# Binder substitutions against an electron transfer flavoprotein domain

The target is an electron transfer flavoprotein domain-containing protein from Propionispora.

Target sequence: MAGIWIFSEKVEIAKRLITLGTELRQALGQPLRVFCFEAKTGLEYIDCGADEGMILREYLGYTVSYSQSIIQLALREEPAVILLDDTLRGRDLAMALAVRLPMRLVHDALQAGFDGKDLLVKRKVDGGGMVLTGRQSLPAIITLAVDAYPAAADTERAGRLIHMPLNSGGRTPLMLPGLMLGVLSDE

Starting minibinder: MLTKKEIKDAIIEKLLLEEFEFKAGDDSEFSKKSLEKELEINYKMFKEAAEREYEEIKKELNK

The predicted pose of the binder on its target:
């Protein structure tokens, strides 16, 4: 397990996620990677504290899913944490990753840390009427409330801009309890 | 062969199991009931996610 990954479609939200990501980097001793759609945005994330800005593969056409690209990369690189926002799109992405990856899902987080063994998480429960603190093992996917942290400010950290590696075009196995998916039937 | 229902039910089960792995900071009945209520509230969201992910899996297998 290596790395803390961040993705958000909105730059301002991604910079808020970087604030938590930087704290987790300190606690885990692992590099902070932030996905972006273009090099300019990746450089902004590096200026805010990311070790890596990873440019999602550009499409011929509109149809390549960045969720599938992130899933395939995570199966190879096995990140310790994937940190997402709790917008509707961020929650949908978190669910897609949780279905496909052997990672725990923690959603509605307000705060997270690491004590050397587990994530220590504060999250909303009971429809937002209750806040619980608790523990979650790694590897984990976290959806973070968009207002939980301030946006990260400029730093003097060095970082690098990386293009996402090309996929070999294979199918992603579905890792379900008691199942290894190889065939579907249409009902 | 696995049916649409079987795959969707397995996805929902995976998501529910991941919710049960979260350990509240204490073992009180109040904390346990609060987490159970949260899982019930989230069940609709898991059903919607299972429908979406089934359709994406179907597209991948048809390529």
């Amino acid at each position: 397990m290596a790395g803390i990954w961040i993705f958000s479609e909105k730059v301002e939200i991604a910079k808020r996620l970087i604030t938590l990501g930087t704290e987790l980097r300190q606690a885990l001793g692992q590099p902070l990677r932030v996905f972006c759609f273009e090099a300019k945005t990746g450089l902004e994330y590096i200026d805010c504290g990311a070790d890596e800005g990873m440019i999602l593969r550009e499409y011929l056409g509109y149809t390549v899913s960045y969720s599938q690209s992130i899933i395939q990369l995570a199966l190879r690189e096995e990140p310790a944490v994937i940190l997402l926002d709790d917008t509707l799109r961020g929650r949908d992405l978190a669910m897609a990753l949780a279905v496909r990856l052997p990672m725990r899902l923690v959603h509605d987080a307000l705060q997270a840390g690491f004590d050397g063994k587990d994530l220590l998480v504060k999250r909303k429960v009971d429809g937002g009427g209750m806040v619980l603190t608790g523990r979650q093992s790694l590897p984990a996917i976290i959806t973070l409330a968009v207002d939980a942290y301030p946006a990260a400010a400029d730093t003097e950290r060095a970082g690098r801009l990386i293009h996402m590696p090309l996929n070999s075009g294979g199918r992603t196995p579905l890792m379900l309890p008691g199942l290894m998916l190889g065939v579907l039937s249409d009902e | 062969m696995l049916t649409k229902k079987e795959i969707k039910d397995a996805i929902i089960e995976k998501l529910l199991l991941e919710e049960f792995e979260f350990k509240a900071g204490d073992d009180s009945e109040f904390s346990k009931k609060s987490l159970e209520k949260e899982l019930e509230i989230n069940y609709k969201m898991f059903k919607e996610a299972a429908e979406r992910e089934y359709e994406e899996i179907k597209k991948e297998l048809n390529k």

All structures and binding outcomes here come from computation, and none has been measured.

## K14->Y + E18->I

Carrying K14->Y + E18->I, the predicted complex appears less stable than that of the starting binder, which remains the parent sequence. In the binder's first helix, K14 hydrogen-bonds to the backbone of target A98 and L101, while E18 only grazes the target around R104. Tyrosine may be unable to reproduce the lysine's bonds, but the variant has no reliable pose to check this against.

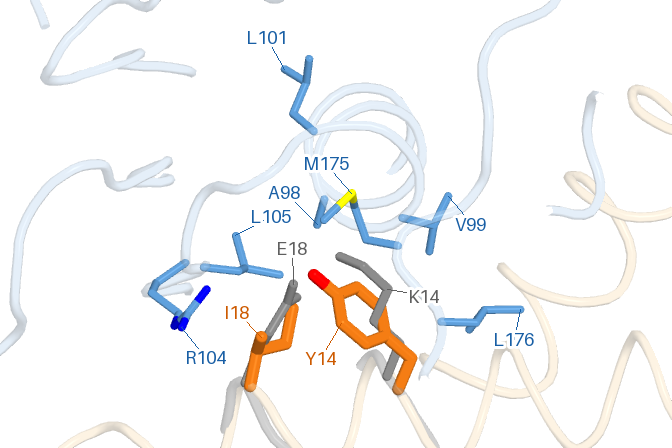
K14->Y + E18->I near target A98, L101 and R104, with old side chains gray, new ones orange and target residues blue. The close-ups each come from a single predicted structure, whose polar contacts are dashed; only those that persist from model to model count as bonds in the text.

## L2->E

Predicted binding with L2->E improves, and this design becomes the parent sequence. Near the binder's N-terminus, L2 rests on target L179 and makes a backbone hydrogen bond with target S185. Glutamate keeps the L179 contact and bonds to the backbone of target M180 instead. A polar side chain plausibly suits this end of the helix.

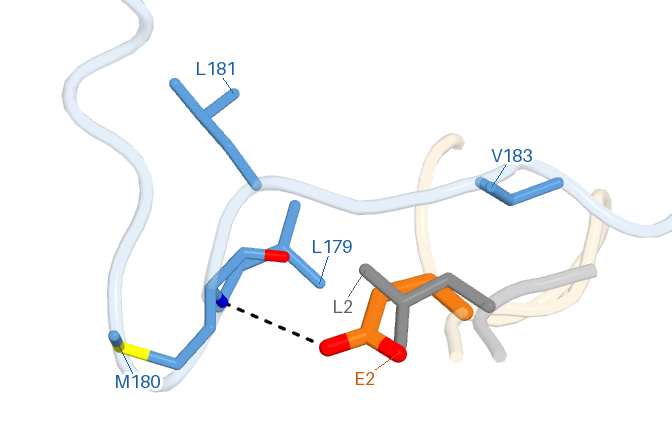
L2->E beside target L179 and M180.

## E38->L + A49->Y

With E38->L + A49->Y, modelled binding comes out stronger than for the parent sequence, and both are kept. They sit in the binder's second helix. Leucine gives up the glutamate's hydrogen bond to the backbone of target D126 but stays against target V125, a suitably nonpolar partner. Where A49 reaches only target M95, tyrosine spreads over D92, M95 and A96. Better nonpolar coverage probably helps, though the credit cannot be divided.

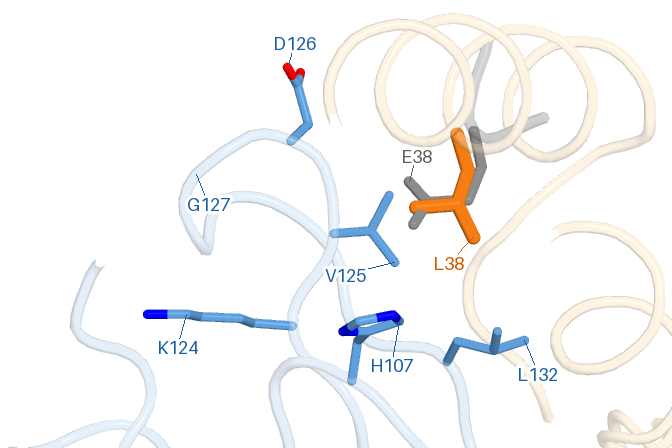
E38->L near target V125 and D126.

## M45->E + E60->R

The takeaway for M45->E + E60->R is that predicted binding improves, so both join the parent sequence. In the second helix, binder M45 lies against target M95 and H107. Glutamate retains M95 and adds a salt bridge to target R91. At binder position 60, arginine replaces a salt bridge to target R171 with a close approach of like charges. The new R91 pairing may outweigh that cost, but neither substitution is tested alone.

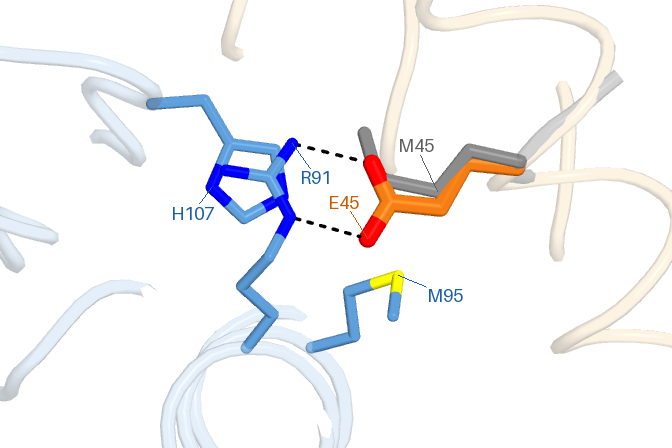
M45->E among target R91, M95 and H107.

## K23->W + E45->T

The next design, K23->W + E45->T, is predicted to bind far more loosely than the parent sequence and is dropped. In the binder's loop, K23 pairs backbone to backbone with target R135. Tryptophan instead settles on target R123, V125 and L132, and the pose shifts. Threonine, short and uncharged, loses the bridge to target R91 and finds no lasting partner. The new aromatic contacts apparently cannot make up for these losses.

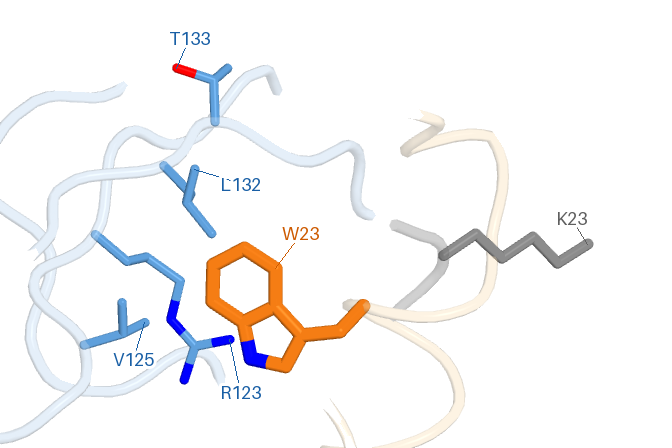
K23->W near target R123, V125 and L132, with the old binder laid onto the new pose.

## F22->L + F46->A

Carrying F22->L + F46->A, the modelled complex appears far less stable, so the parent sequence stands. Binder F22, in the loop, covers target V121, R123, L132, G134 and R135. Binder F46, in the second helix, meets target M95, L105 and H107. Both replacements are smaller, and no dependable pose emerges. Removing the rings likely leaves these surfaces poorly filled.

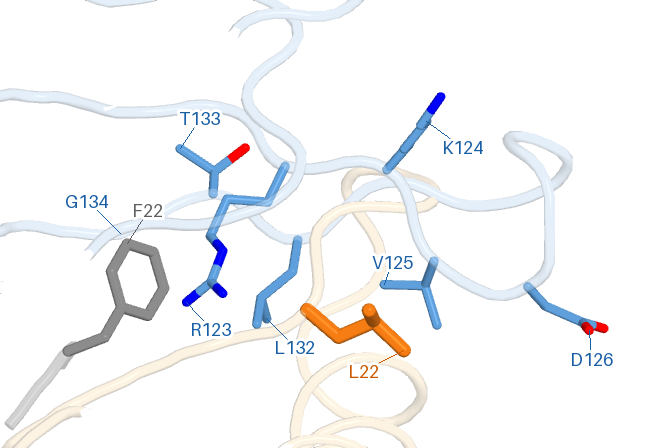
F22->L near target R123, L132 and G134, overlaid on the parent's pose.

## A24->K + K37->M

Predicted binding with A24->K + K37->M worsens, and neither is kept. The binder's loop residue A24 brushes target L132, T133 and G134, whereas lysine makes no consistent contact. In the second helix, methionine trades K37's contact with target V125 for D126 and M130. Binder K14 and F22 also each lose a hydrogen bond, which suggests a disturbance beyond the substituted sites.

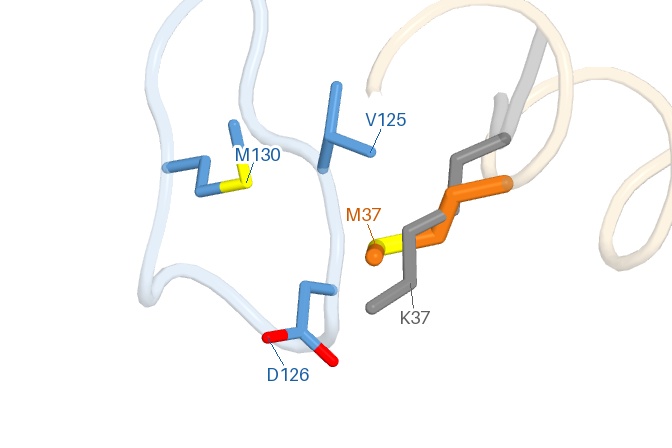
K37->M beside target V125, D126 and M130.

## E21->W + R60->Q

With E21->W + R60->Q, computed binding comes out about equal to that of the parent sequence, which is retained. At the end of the binder's first helix, E21 forms a salt bridge with target R104. Tryptophan leans on that arginine, and binder E18 takes over the charge pairing. Glutamine at binder position 60 still touches target R171, without the like charge. Gains and losses may simply cancel.

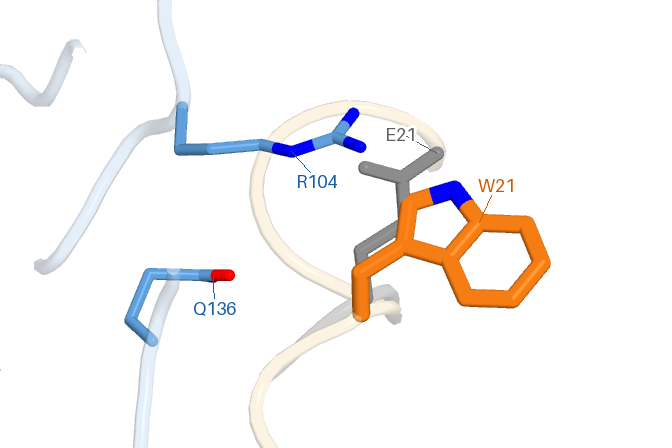
E21->W beside target R104 and Q136.

## Y49->K

For Y49->K, the takeaway is that predicted binding deteriorates sharply, and tyrosine stays. Binder Y49 lies across target D92, M95, A96 and V99, and the lysine variant cannot be placed with confidence. Lysine might in principle pair with D92, but this largely nonpolar helical surface seems to need a broad ring more than a charge.

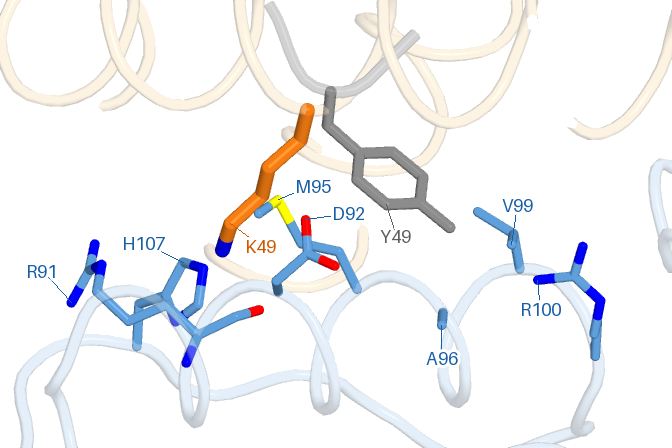
Y49->K near target D92, M95, A96 and V99, overlaid on the parent's pose.

## N42->T

Next comes N42->T, which is predicted to bind more loosely than the parent sequence and is set aside. In the second helix, binder N42 lightly touches a polar cluster of target R91, H107, D108 and R123. Threonine holds no stable contact there. Asparagine's longer reach may matter, although such faint contacts explain little.

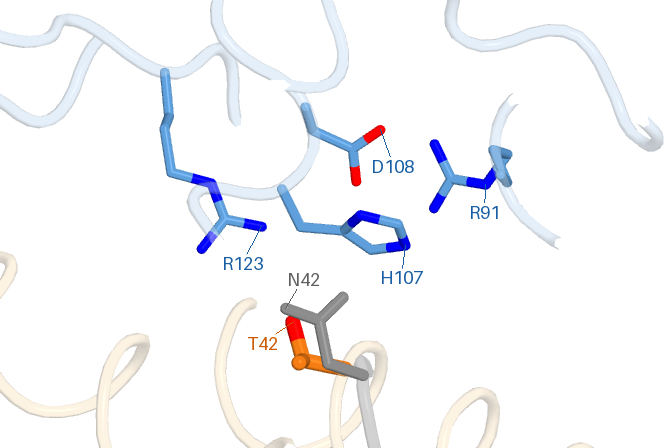
N42->T near target R91, H107, D108 and R123.

## K14->W + F22->Q

Carrying K14->W + F22->Q, the predicted complex appears much less stable, and the parent sequence is unchanged. Binder K14 donates hydrogen bonds to the backbone of target A98, L101 and M175, an arrangement tryptophan is unlikely to copy. Glutamine replaces the binder's widely contacting F22 ring with a polar amide. No reliable pose results, and either substitution could be responsible.

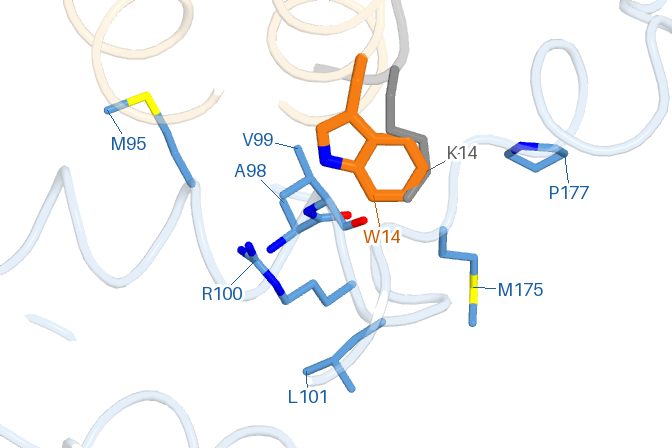
K14->W near target A98, L101 and M175, overlaid on the parent's pose.

## A10->W + R52->Y

Modelled binding with A10->W + R52->Y worsens greatly, and the pair is discarded. Binder A10, in the first helix, sits against target L176 and L179, where tryptophan may be too bulky. In the second helix, tyrosine removes the charge that R52 pairs with target D92. The variant's placement is too uncertain to distinguish these explanations.

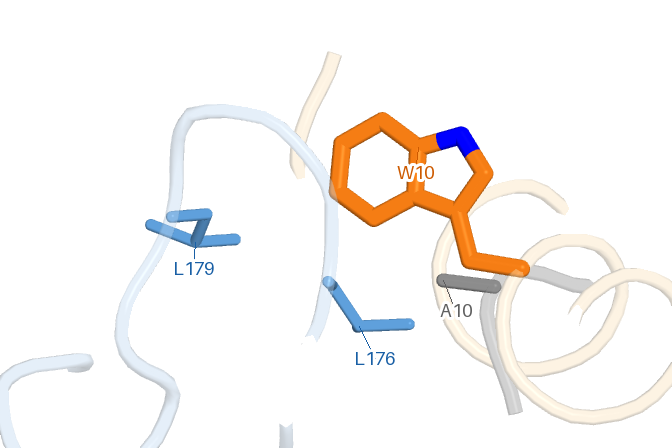
A10->W beside target L176 and L179.

## K14->I + F22->M

With K14->I + F22->M, predicted binding comes out far weaker than for the parent sequence, which stays. Isoleucine's side chain cannot make K14's hydrogen bonds to the target backbone. Methionine keeps binder position 22 nonpolar but lacks a flat face for the target strands around R123 and G134. The pose is again unresolved. Leucine, glutamine and methionine at 22 all accompany large losses, though always alongside another substitution.

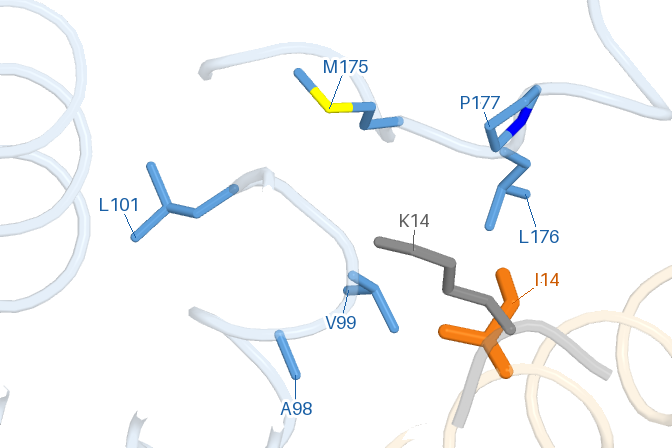
K14->I near target A98, V99 and L101, overlaid on the parent's pose.

## E18->Y

The takeaway for E18->Y is that computed binding improves, making this the new parent sequence. Binder E18 rests on target R104 and L105. Tyrosine keeps both, adds target M103 and hydrogen-bonds to its backbone. A backbone hydrogen bond with target Q136 appears as well, while binder F22 loses its own. This single substitution suggests that the site suits a ring with a polar tip, a combination the earlier isoleucine lacks.

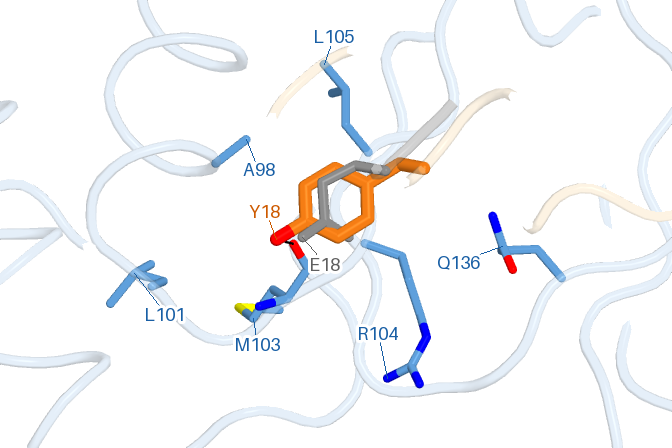
E18->Y among target M103, R104, L105 and Q136.

## K14->Q + I57->L

The design with K14->Q + I57->L is predicted to bind far more loosely than the parent sequence and is not kept. Glutamine removes the charge of binder K14, which now bonds to the backbone of target A98 and M175. Binder I57, late in the second helix, only skims target L174 and L184. Without a trustworthy pose for the variant, the contacts do not reveal which substitution matters.

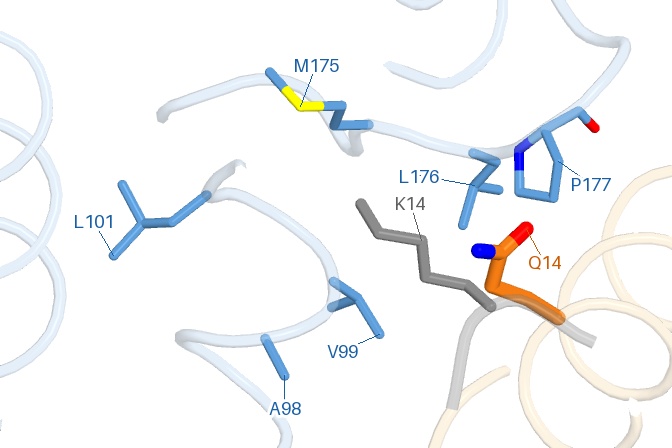
K14->Q near target A98, M175 and P177, overlaid on the parent's pose.

## E21->D + R52->M

Carrying E21->D + R52->M, the modelled complex appears less stable, so the parent sequence stands. Aspartate at binder position 21 preserves the salt bridge with target R104. Methionine at 52 loses the bridge with target D92 and gains no regular contact. That lost pairing is a plausible cause, although binder Y18 also gives up some contact with target M103 and Q136.

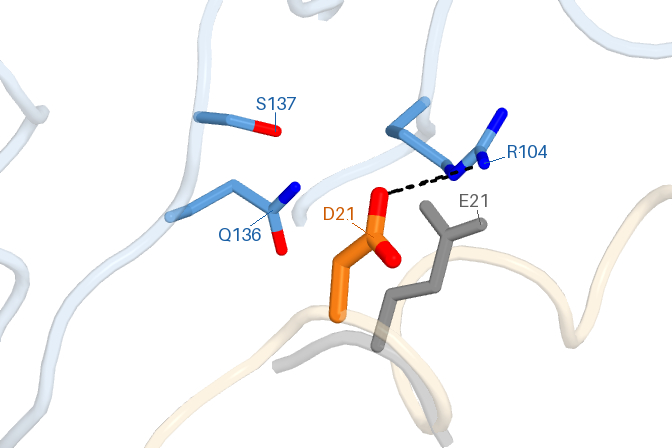
E21->D beside target R104 and Q136.

## A24->R

Predicted binding with A24->R worsens sharply, and alanine is retained. Binder A24 has only slight contact with target L132, T133 and G134, yet the arginine variant has no convincing pose. Its neighbors, binder K23 and G25, make backbone hydrogen bonds with the target in the starting design. As perhaps with the earlier lysine, a long positive side chain may upset this loop pairing.

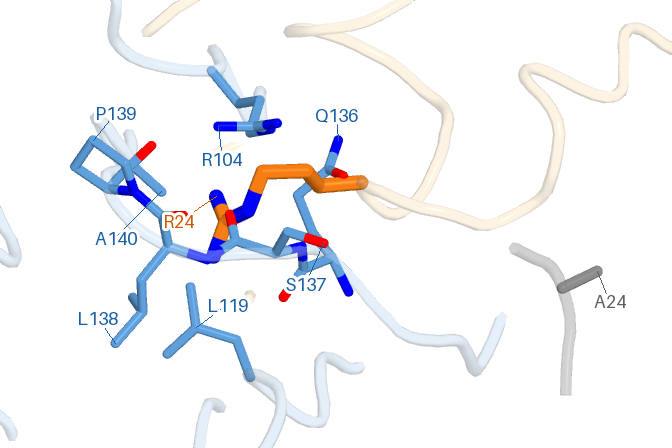
A24->R with target R104, Q136 and S137, overlaid on the parent's pose.

## K14->Q + L35->F

With K14->Q + L35->F, predicted binding comes out stronger than for the parent sequence, and both are kept. Glutamine loses K14's hydrogen bonds and merely grazes target P177 and G178, while binder Y18 now bonds to the backbone of target A98. In the second helix, phenylalanine offers target L132 a broader nonpolar face than L35 does.

The lysine is therefore dispensable in this setting. Because K14->Q fares so differently with I57->L on the same parent, the accompanying substitution matters: F35 may help, L57 may harm, or both.

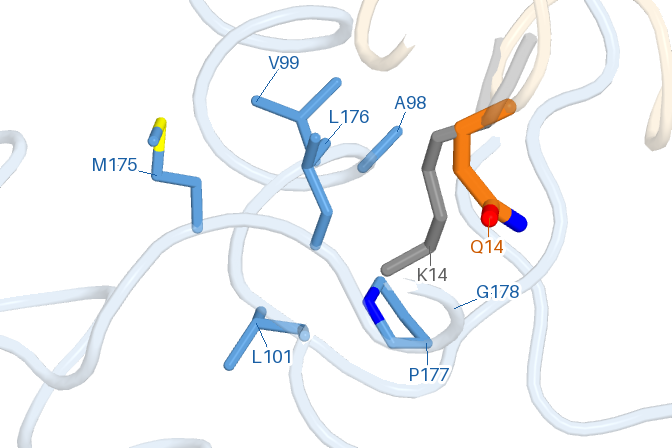
K14->Q near target A98, P177 and G178.

## The resulting binder

The best design overall carries L2->E + K14->Q + E18->Y + L35->F + E38->L + M45->E + A49->Y + E60->R. It is predicted to bind far better than the starting binder, with a confidently modelled interface.

Final sequence: METKKEIKDAIIEQLLLYEFEFKAGDDSEFSKKSFEKLLEINYKEFKEYAEREYEEIKKRLNK

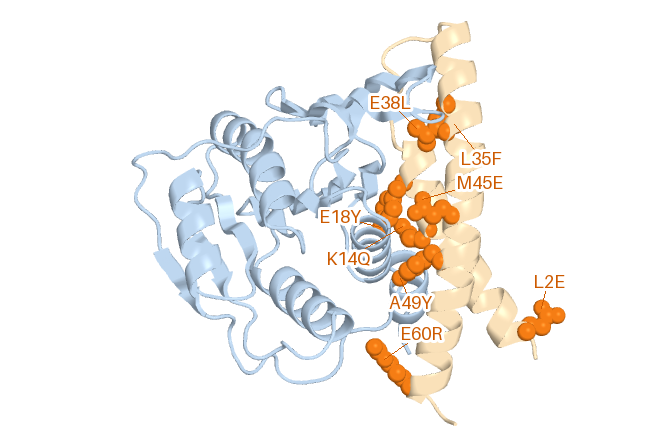
The final complex, with the target pale blue, the binder pale orange and side chains that differ from the start as orange spheres.

## What this target wants from a binder

The predictions favor aromatic side chains at the center of the interface. The clearest cases, each isolated by a single substitution, are binder Y18, which combines packing with backbone hydrogen bonds around target A98 and M103, and binder Y49, which covers target M95 and A96. Binder F22 on the target strands and F46 against target M95 and H107 also appear worth preserving. Binder L15, F35 and L38 add nonpolar contact with target V99, L132 and V125, respectively.

Around these, the models favor complementary charges. Binder E19, E21 and E45 pair with target R123, R104 and R91, while binder R52 and E53 pair with target D92 and R100. Binder N42 supplies an amide that hydrogen-bonds to target D108, and glutamate is preferred over leucine at binder position 2. In the binder's loop, K23 and G25 pair through their backbones with target R135 and T133, and small A24 between them is best left alone.

The predictions argue against long positive side chains at binder position 24, lysine at 49 and threonine at 42. Evidence from paired substitutions also discourages removing the rings at 22 and 46, removing the charges at 45 and 52, and placing tryptophan at 10 or 23. Position 14 depends on context, with glutamine accepted alongside F35 but no support for large nonpolar or aromatic residues. R60 ends up near the like charge of target R100, so its presence is no evidence that the site needs arginine.